# Antibody Fv variants against a ComN-like post-transcriptional regulator

Target, a ComN-like post-transcriptional regulator from Bacillota: MIDNQLVTDIVNRRKSLHPDDPSVQKEWERLTNIFTKNEDDTVDYFQNCNPEILAWLSEVFEDISAVLQSQRFITCIEGLALKYPGLDLDLDVSYAKKSMNGN

Starting Fv, numbered sequentially along each chain: VH: QVQLVQSGAEVKKPGASVKVSCKASGYTFTSYVIHWVRQAPGQGLEWMGYINPKRDVKSYHQNFKDRVTMTRDTSISTAYMELSRLRSDDTAVYYCARGPEDILSSWALAIWGQGTTVTVSS VL: DIVMSQSPSSLSASVGDRVTITCKSSQSLYDSIDNANYLAWYQQKPGKSPKLLIYWADKLESGVPDRFSGSGSGTDFTLTISSLQPEDFATYYCQQDDSYITFGQGTKLEIK

The two are predicted to dock like this:
């Protein structure tokens, strides 16, 4: 089961960084590690995800997809893009779909 | 076996540029960040920056930001570091290096290239 | 930049001695998210690439002899060689990787 507070703490640290900060890559690696340990836990997390946090987590959709190779994950994030059209998730969803079979 | 194999030694004049290659084998090249580190003769280690080969994202240490360019060619699993406007104090061994095998959010450098000696002399 | 200060700059010791090298960072390297200290130790012999010994302050890298150990947290870290061997003649570096990478200036270990 994925720790909601742990993910929130990482996202908050990511939010505080300038885009050019070397540490952005480390925060992406932390999130990717969390979301690639167990497919079921990852899908469950995103199905119940706070939209404010989700808006930042979309940055790593492609990294998660590249490791999990999970159609369930793809279907989940496609559903989130429909549920939250104001979060502009479509581009990151498309990158995640391209990471399927292309890695 | 996991390897990073670098291009051969270079002798350059001040003002020139050098481009060092680092060819990866034995692992999925795009899964790991490549770091560049140099060592001047008799001196310690100096981190120059990294490239994420999957995203083509790079970040450079402030001391090199104006003069370094890091690139990669994923079709041949090779990273490149180019240093321009060379001066005599750029004489050093240049290394590429990679982190540990699992994703631990660690930039401990577990795998190193053999090093490329760049000599800058008039 | 996070400044890494090693002590001593050099030392001489005999085979069988217990050797300690210290490393101090200008700010804490402890990360509560990973519950780890972002500190690594390297050995480098003349003409060779550095070799990773210790990562996350106290985790021994695969293939490294267990006479090497790391300890410490926050800003103060120690590399220990419990029984010095002839092949341990080298320069040792600490390295932080909290946000980017900086290295200590090195400690040269000479064997009598």
């Amino acid at each position: 089961m994925i720790d909601n507070q742990l993910v929130t703490d990482i996202v908050n640290r990511r939010k505080s960084l300038h885009p050019d900060d070397p540490s952005v890559q480390k925060e992406w690696e932390r999130l990717t590690n969390i979301f690639t340990k167990n497919e079921d836990d990852t899908v469950d997390y995103f199905q119940n995800c706070n939209p404010e946090i989700l808006a930042w987590l979309s940055e790593v959709f492609e990294d998660i997809s590249a490791v999990l190779q999970s159609q369930r994950f793809i279907t989940c994030i496609e559903g989130l893009a429909l549920k939250y059209p104001g979060l502009d998730l479509d581009l990151d969803v498309s990158y995640a779909k391209k990471s399927m079979n292309g890695n | 076996q996991v390897q990073l194999v670098q291009s051969g030694a270079e002798v350059k004049k001040p003002g020139a540029s050098v481009k060092v290659s680092c060819k990866a084998s034995g692992y999925t090249f795009t899964s790991y960040v490549i770091h560049w580190v140099r060592q001047a003769p008799g001196q310690g280690l100096e981190w120059m920056g990294y490239i994420n080969p999957k995203r083509d994202v790079k970040s450079y240490h402030q001391n090199f930001k104006d003069r370094v360019t890091m690139t990669r060619d994923t079709s041949i699993s090779t990273a490149y570091m180019e240093l321009s406007r060379l001066r005599s104090d750029d004489t050093a061994v240049y290394y590429c290096a990679r982190g540990p095998e699992d994703i631990l959010s660690s930039w401990a450098l577990a795998i190193w290239g053999q090093g490329t000696t760049v000599t800058v002399s008039s | 930049d996070i400044v890494m200060s090693q002590s001593p700059s050099s030392l001489s010791a005999s085979v069988g001695d217990r050797v300690t090298i210290t490393c101090k960072s200008s700010q804490s390297l402890y990360d509560s998210i990973d519950n780890a200290n972002y500190l690594a130790w390297y050995q480098q012999k003349p003409g060779k690439s550095p070799k990773l010994l210790i990562y996350w302050a106290d985790k021994l890298e695969s293939g490294v002899p267990d006479r090497f150990s790391g300890s410490g947290s926050g800003t103060d870290f120690t590399l220990t060689i419990s029984s010095l061997q002839p092949e341990d003649f080298a320069t040792y570096y600490c390295q932080q990787d909290d946000s980017y990478i900086t290295f200590g200036q090195g400690t040269k270990l000479e064997i009598k």

All structures here are computed, so every effect on binding is a prediction rather than a measurement.

## Trial 1: light Asp98Leu

Leucine replaces light Asp98, a CDR-L3 residue that only grazes target Lys26. The predicted outcome is essentially no change in affinity.

Leucine stays just as marginal to that lysine, and light Ile33 loses contact with target Leu6. The aspartate appears to contribute little, and the starting Fv remains the working design.

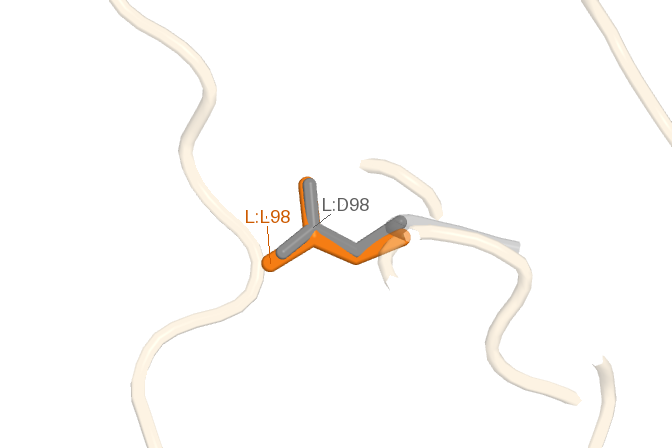
Light Asp98Leu, with the old side chain gray and the new one orange; target residues, otherwise blue, are too distant to be drawn. In every panel, a dashed line is a polar contact in that particular model; some don't hold up in repeat predictions, and the text doesn't count them.

## Trial 2: heavy Trp107Asp

Heavy Trp107 in CDR-H3 lies against target Gln25 and Lys26 and hydrogen-bonds to target Glu29. Changing it to aspartate is predicted to compromise affinity for the target.

The variant cannot be placed reliably, so its contacts are unknown. Aspartate lacks the ring's broad surface and hydrogen-bond donor, which probably explains the loss. Tryptophan stays.

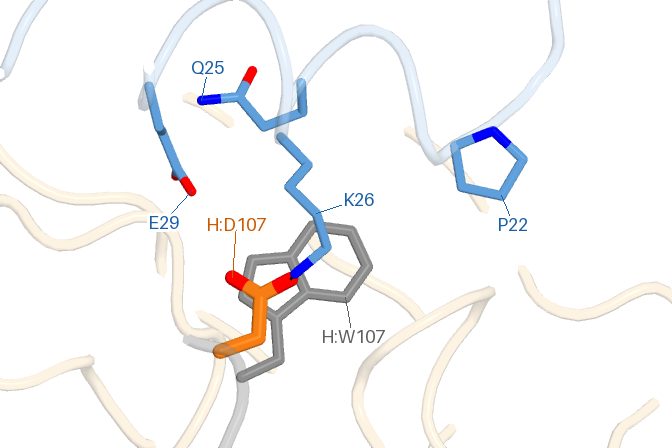
Heavy Trp107Asp with target Pro22, Gln25, Lys26 and Glu29.

## Trial 3: heavy Arg55Phe

Heavy Arg55 in CDR-H2 rests on target Trp28, hydrogen-bonds to the backbone of target Glu59 and forms a salt bridge with target Asp63. Once it becomes phenylalanine, the binder is expected to grip the target far more loosely than the working design does.

No dependable bound arrangement emerges. Phenylalanine could in principle pack against tryptophan, but it offers neither the charge nor the hydrogen bonding this acidic patch seems to need. Arginine stays.

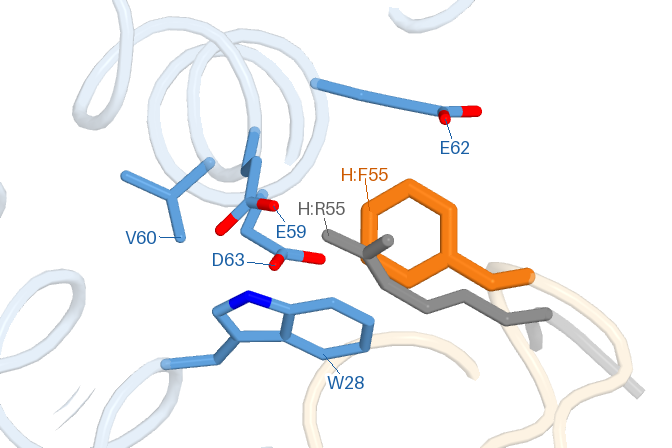
Heavy Arg55Phe with target Trp28, Glu59, Glu62 and Asp63.

## Trial 4: light Tyr38Glu

Glutamate replaces light Tyr38 in CDR-L1, which leans on target Arg30 and hydrogen-bonds to it. Predicted affinity shows an improvement over the working design.

Light Glu38 forms salt bridges with target Lys26 and Arg30, so an acid likely suits these basic helix residues better than a neutral ring. Elsewhere, heavy Lys54 gains packing against target Glu62, while the backbone hydrogen bond from heavy Ser105 to target Lys26 and the contact of light Ile33 with target Leu6 disappear. Light Tyr38Glu enters the working design.

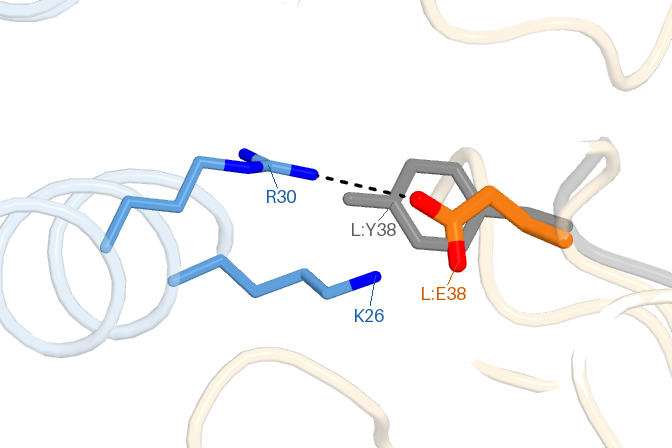
Light Tyr38Glu with target Lys26 and Arg30.

## Trial 5: light Asp31Pro

Light Asp31 in CDR-L1 forms salt bridges with target Arg13 and Arg30. Bearing proline here, the binder is predicted to bind less strongly.

Proline makes no lasting target contact. Heavy Trp47 now meets target Pro22, heavy Leu104 meets target Asn33, and heavy Ser59 hydrogen-bonds to the backbone of target Asp20. These additions apparently cannot replace the lost charge pairing, and the change is dropped.

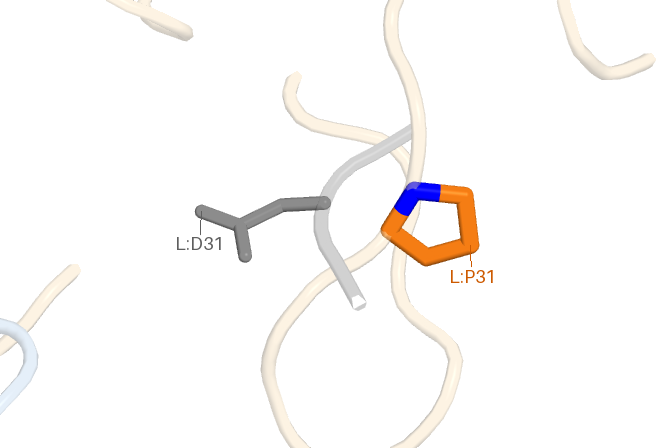
Light Asp31Pro, with the old binder overlaid on the new pose and no target residue near enough to draw.

## Trial 6: heavy Arg55Gly

In the working design, heavy Arg55 pairs with target Glu62 in addition to contacting target Trp28, Glu59 and Asp63. Here glycine is examined in its place, and modeled binding is diminished.

Without a side chain, the position holds nothing steadily, which is the likely cause. Heavy Leu104 picks up target Asn33, but glycine is not kept.

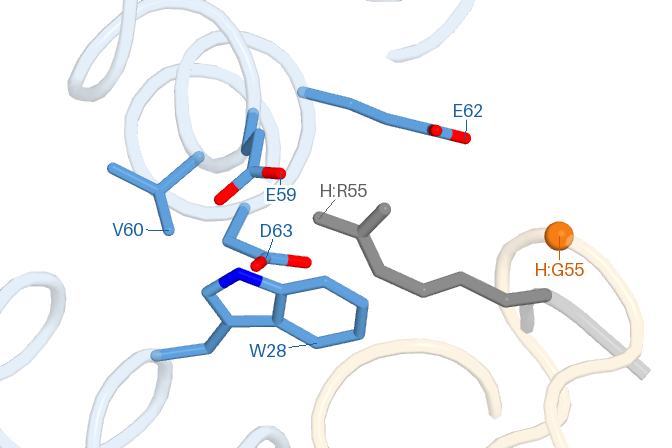
Heavy Arg55Gly with target Trp28, Glu59, Glu62 and Asp63.

## Trial 7: heavy Arg55Gln

Glutamine, polar but neutral, replaces heavy Arg55 beside target Trp28, Glu59, Glu62 and Asp63. The predicted outcome is a loss of affinity.

Glutamine still lies against target Trp28, but the salt bridges and the hydrogen bond to the target backbone are gone. Packing alone seems insufficient here, so arginine stays.

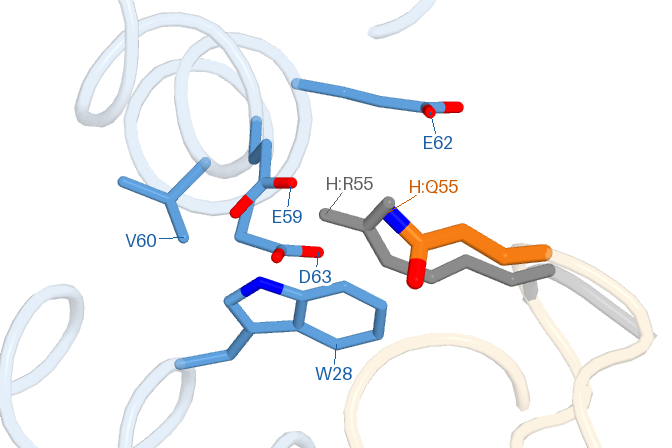
Heavy Arg55Gln with target Trp28, Glu59, Glu62 and Asp63.

## Trial 8: heavy Lys54Arg

Heavy Lys54 in CDR-H2 rests against target Glu62 in the working design. Changing it to arginine is predicted to boost affinity greatly.

Heavy Arg54 packs along target Glu62, Asp63 and Ala66 and forms a salt bridge with that aspartate. Heavy Ser105 regains its backbone hydrogen bond to target Lys26, while heavy Arg55 gives up its bridge to target Glu62. Since the charge is the same, arginine's longer reach and broad guanidinium group probably explain the gain. The change is carried forward.

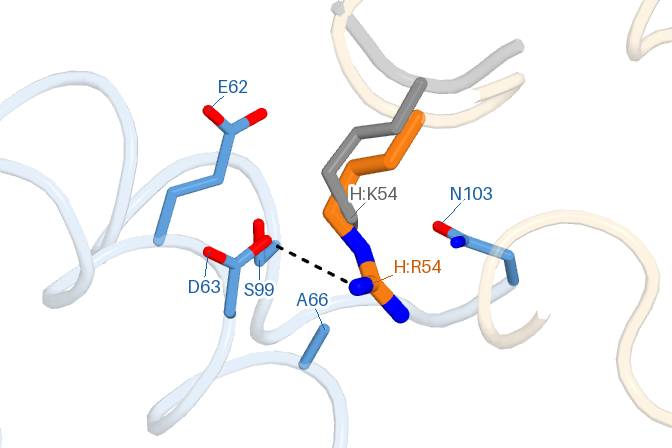
Heavy Lys54Arg with target Glu62, Asp63, Ala66, Ser99 and Asn103.

## Trial 9: heavy Arg55Asn

Heavy Arg55 still engages target Trp28, Asp63 and the backbone of target Glu59. Once asparagine takes its place, the binder is expected to hold the target far more loosely than the working design does.

The short amide only brushes target Trp28 and Glu62, and heavy Tyr50 loses its hydrogen bond to the backbone of target Pro22. The neighboring heavy Arg54 apparently cannot cover for the missing arginine. The change is dropped.

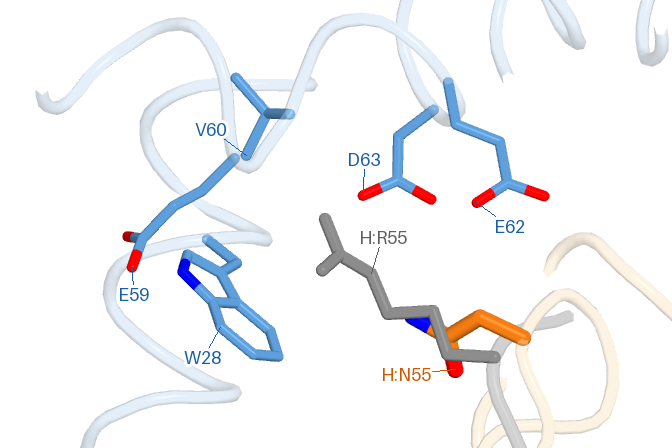
Heavy Arg55Asn with target Trp28, Glu59, Glu62 and Asp63.

## Trial 10: heavy Trp107Asp

Aspartate is now tried in the updated working design, where heavy Trp107 packs against target Gln25, Lys26 and Glu29 and hydrogen-bonds to the last. Predicted affinity shows a steep decline from the working design.

Heavy Asp107 puts a negative charge close to target Glu29, so repulsion probably compounds the lost packing. Heavy Ser105 also loses its bond to target Lys26, although light Ile33 gains contact with target Arg30. Tryptophan is retained.

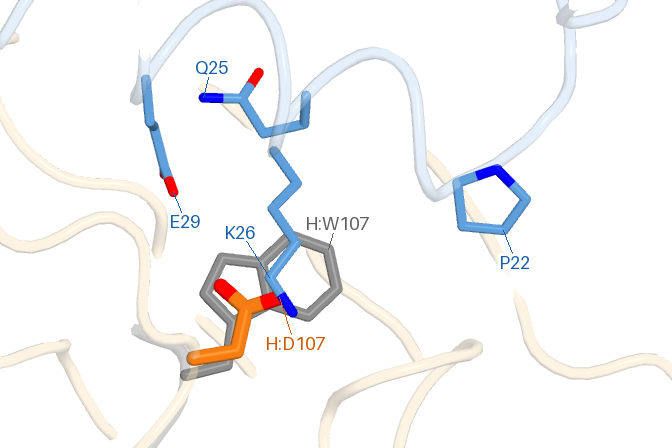
Heavy Trp107Asp with target Pro22, Gln25, Lys26 and Glu29.

## Trial 11: heavy Val33Arg

Heavy Val33 in CDR-H1 sits against target Gln25. With arginine substituted, the binder is predicted to bind much less strongly.

Arginine keeps that contact and adds packing and a salt bridge with target Glu29. However, the hydrogen bonds linking heavy Tyr50 to target Pro22 and heavy Ser105 to target Lys26 are lost. The bulky side chain may disturb its neighbors at a cost greater than a new salt bridge repays. Valine stays.

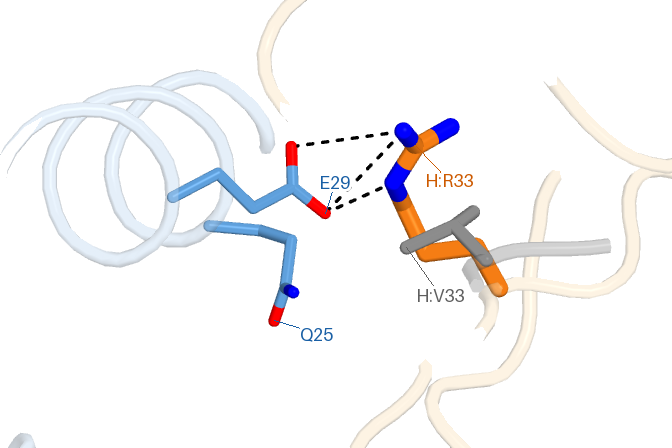
Heavy Val33Arg with target Gln25 and Glu29.

## Trial 12: heavy Arg55Trp

Here tryptophan is examined in place of heavy Arg55, the partner of target Trp28, Glu59 and Asp63. Computed binding is sharply diminished.

The ring settles against target Tyr95 instead, while light Ile33 and Asp34 gain packing on target Arg30. Small, polar and aromatic replacements all fall short, suggesting that this site needs positive charge together with reach. The working design keeps arginine.

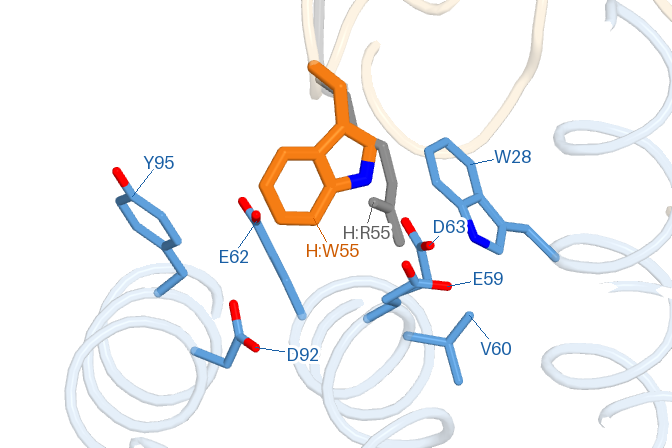
Heavy Arg55Trp with target Trp28, Glu59, Glu62, Asp63, Asp92 and Tyr95.

## Trial 13: light Asp98Leu

Light Asp98, still at the fringe of target Lys26, is changed to leucine in a design that now carries light Glu38 and heavy Arg54. The predicted outcome is a gain of affinity.

Leucine likewise only skims the lysine, so the contacts do not explain the result. Its neutral showing in trial 1 suggests that the benefit may depend on the rest of the design. The change joins the working design.

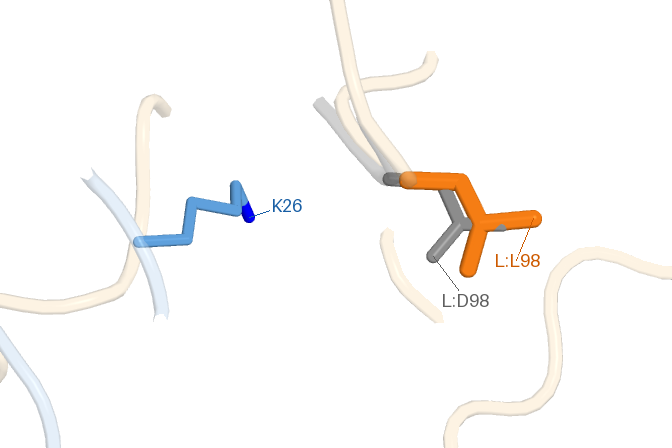
Light Asp98Leu with target Lys26.

## Trial 14: light Asp31Tyr

Light Asp31 pairs its charge with target Arg13 and Arg30. Changing it to tyrosine is predicted to compromise affinity severely.

Tyrosine hydrogen-bonds to target Glu27 and lies on target Arg30, but the salt bridges vanish, and heavy Val57 loses contact with target Trp28. As with proline, removing the acid between the target's arginines is the likely problem. Aspartate stays.

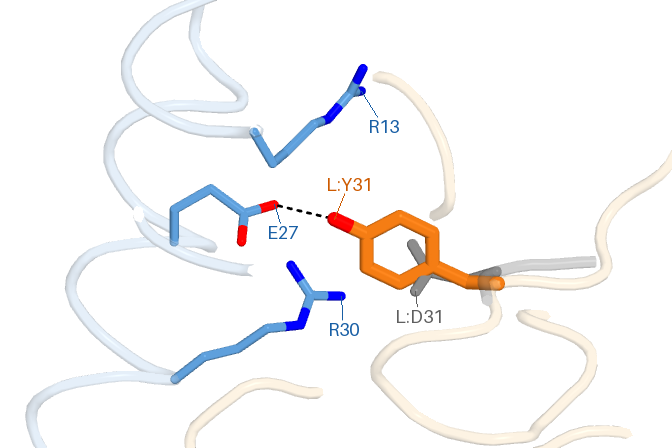
Light Asp31Tyr with target Arg13, Glu27 and Arg30.

## Trial 15: heavy Leu104Ile

Heavy Leu104 in CDR-H3 makes only glancing contact with target Glu29 and Asn33. Once it becomes isoleucine, the binder is expected to grip the target about as tightly as the working design does.

Isoleucine finds no consistent partner. Swapping similar side chains at the edge of the interface probably matters little, and leucine is retained.

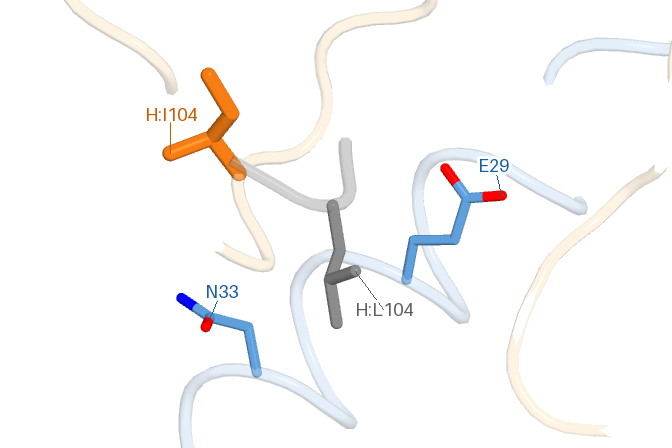
Heavy Leu104Ile with target Glu29 and Asn33.

## Trial 16: light Asp34Tyr

Tyrosine replaces light Asp34 in CDR-L1, which forms a salt bridge with target Arg30. Predicted affinity shows a decline from the working design.

The ring packs against target Ile10 and Arg30 and hydrogen-bonds to target Glu27, while heavy Ser105 loses its bond to target Lys26. Added packing again seems a poor trade for charge pairing on this basic surface. The change is dropped.

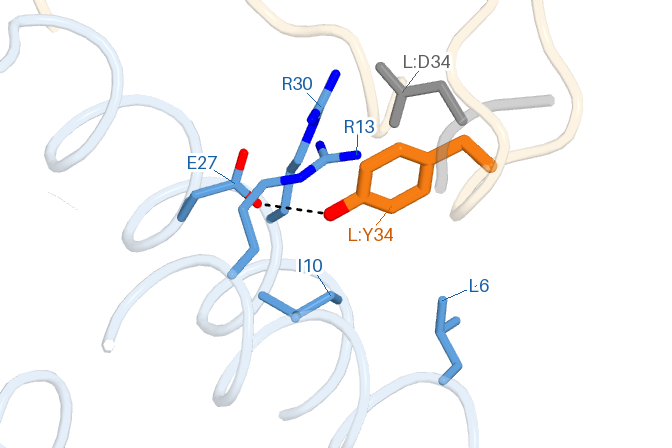
Light Asp34Tyr with target Leu6, Ile10, Arg13, Glu27 and Arg30.

## Final design: heavy Lys54Arg + light Tyr38Glu + light Asp98Leu

The best design of the series is predicted to bind far more strongly than the starting Fv, and its interface is modeled with confidence.

Final sequence: VH: QVQLVQSGAEVKKPGASVKVSCKASGYTFTSYVIHWVRQAPGQGLEWMGYINPRRDVKSYHQNFKDRVTMTRDTSISTAYMELSRLRSDDTAVYYCARGPEDILSSWALAIWGQGTTVTVSS VL: DIVMSQSPSSLSASVGDRVTITCKSSQSLYDSIDNANELAWYQQKPGKSPKLLIYWADKLESGVPDRFSGSGSGTDFTLTISSLQPEDFATYYCQQDLSYITFGQGTKLEIK

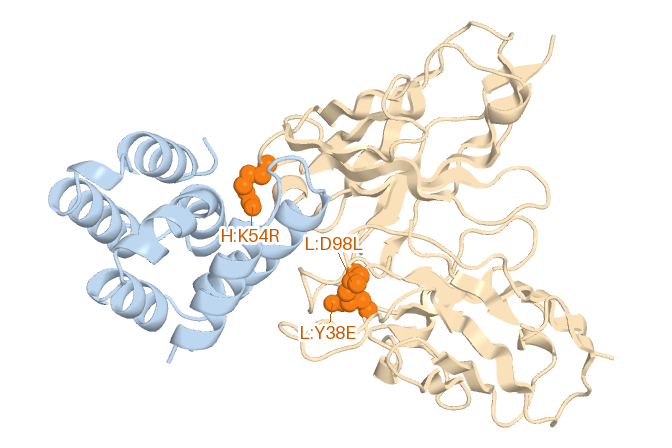
The whole final complex, with the target pale blue, the binder pale orange and the side chains that differ from the start as orange spheres.

## What the predictions favor

On the heavy chain, the predictions favor arginine at positions 54 and 55, facing the acidic patch around target Asp63. Heavy Arg55 also reaches target Trp28 and the backbone of target Glu59, and no replacement tried matches it. Near target Gln25 and Glu29, they favor a large hydrogen-bonding ring at heavy 107 and a compact side chain at heavy 33. Heavy Tyr50, Asn52, Val57, Ser59 and Ser105 supply further contacts, though no trial varies them.

On the light chain, they favor acids at positions 31, 34 and 38, facing the basic patch of target Arg13, Lys26 and Arg30. Light Asp97, also untested, pairs with the same lysine. Leucine at light 98 helps only in the later design, and heavy 104 accepts leucine or isoleucine.

The predictions disfavor neutralizing heavy 55, placing an acid at heavy 107, fitting arginine into heavy 33, and trading the CDR-L1 acids for aromatic packing or, at light 31, for proline.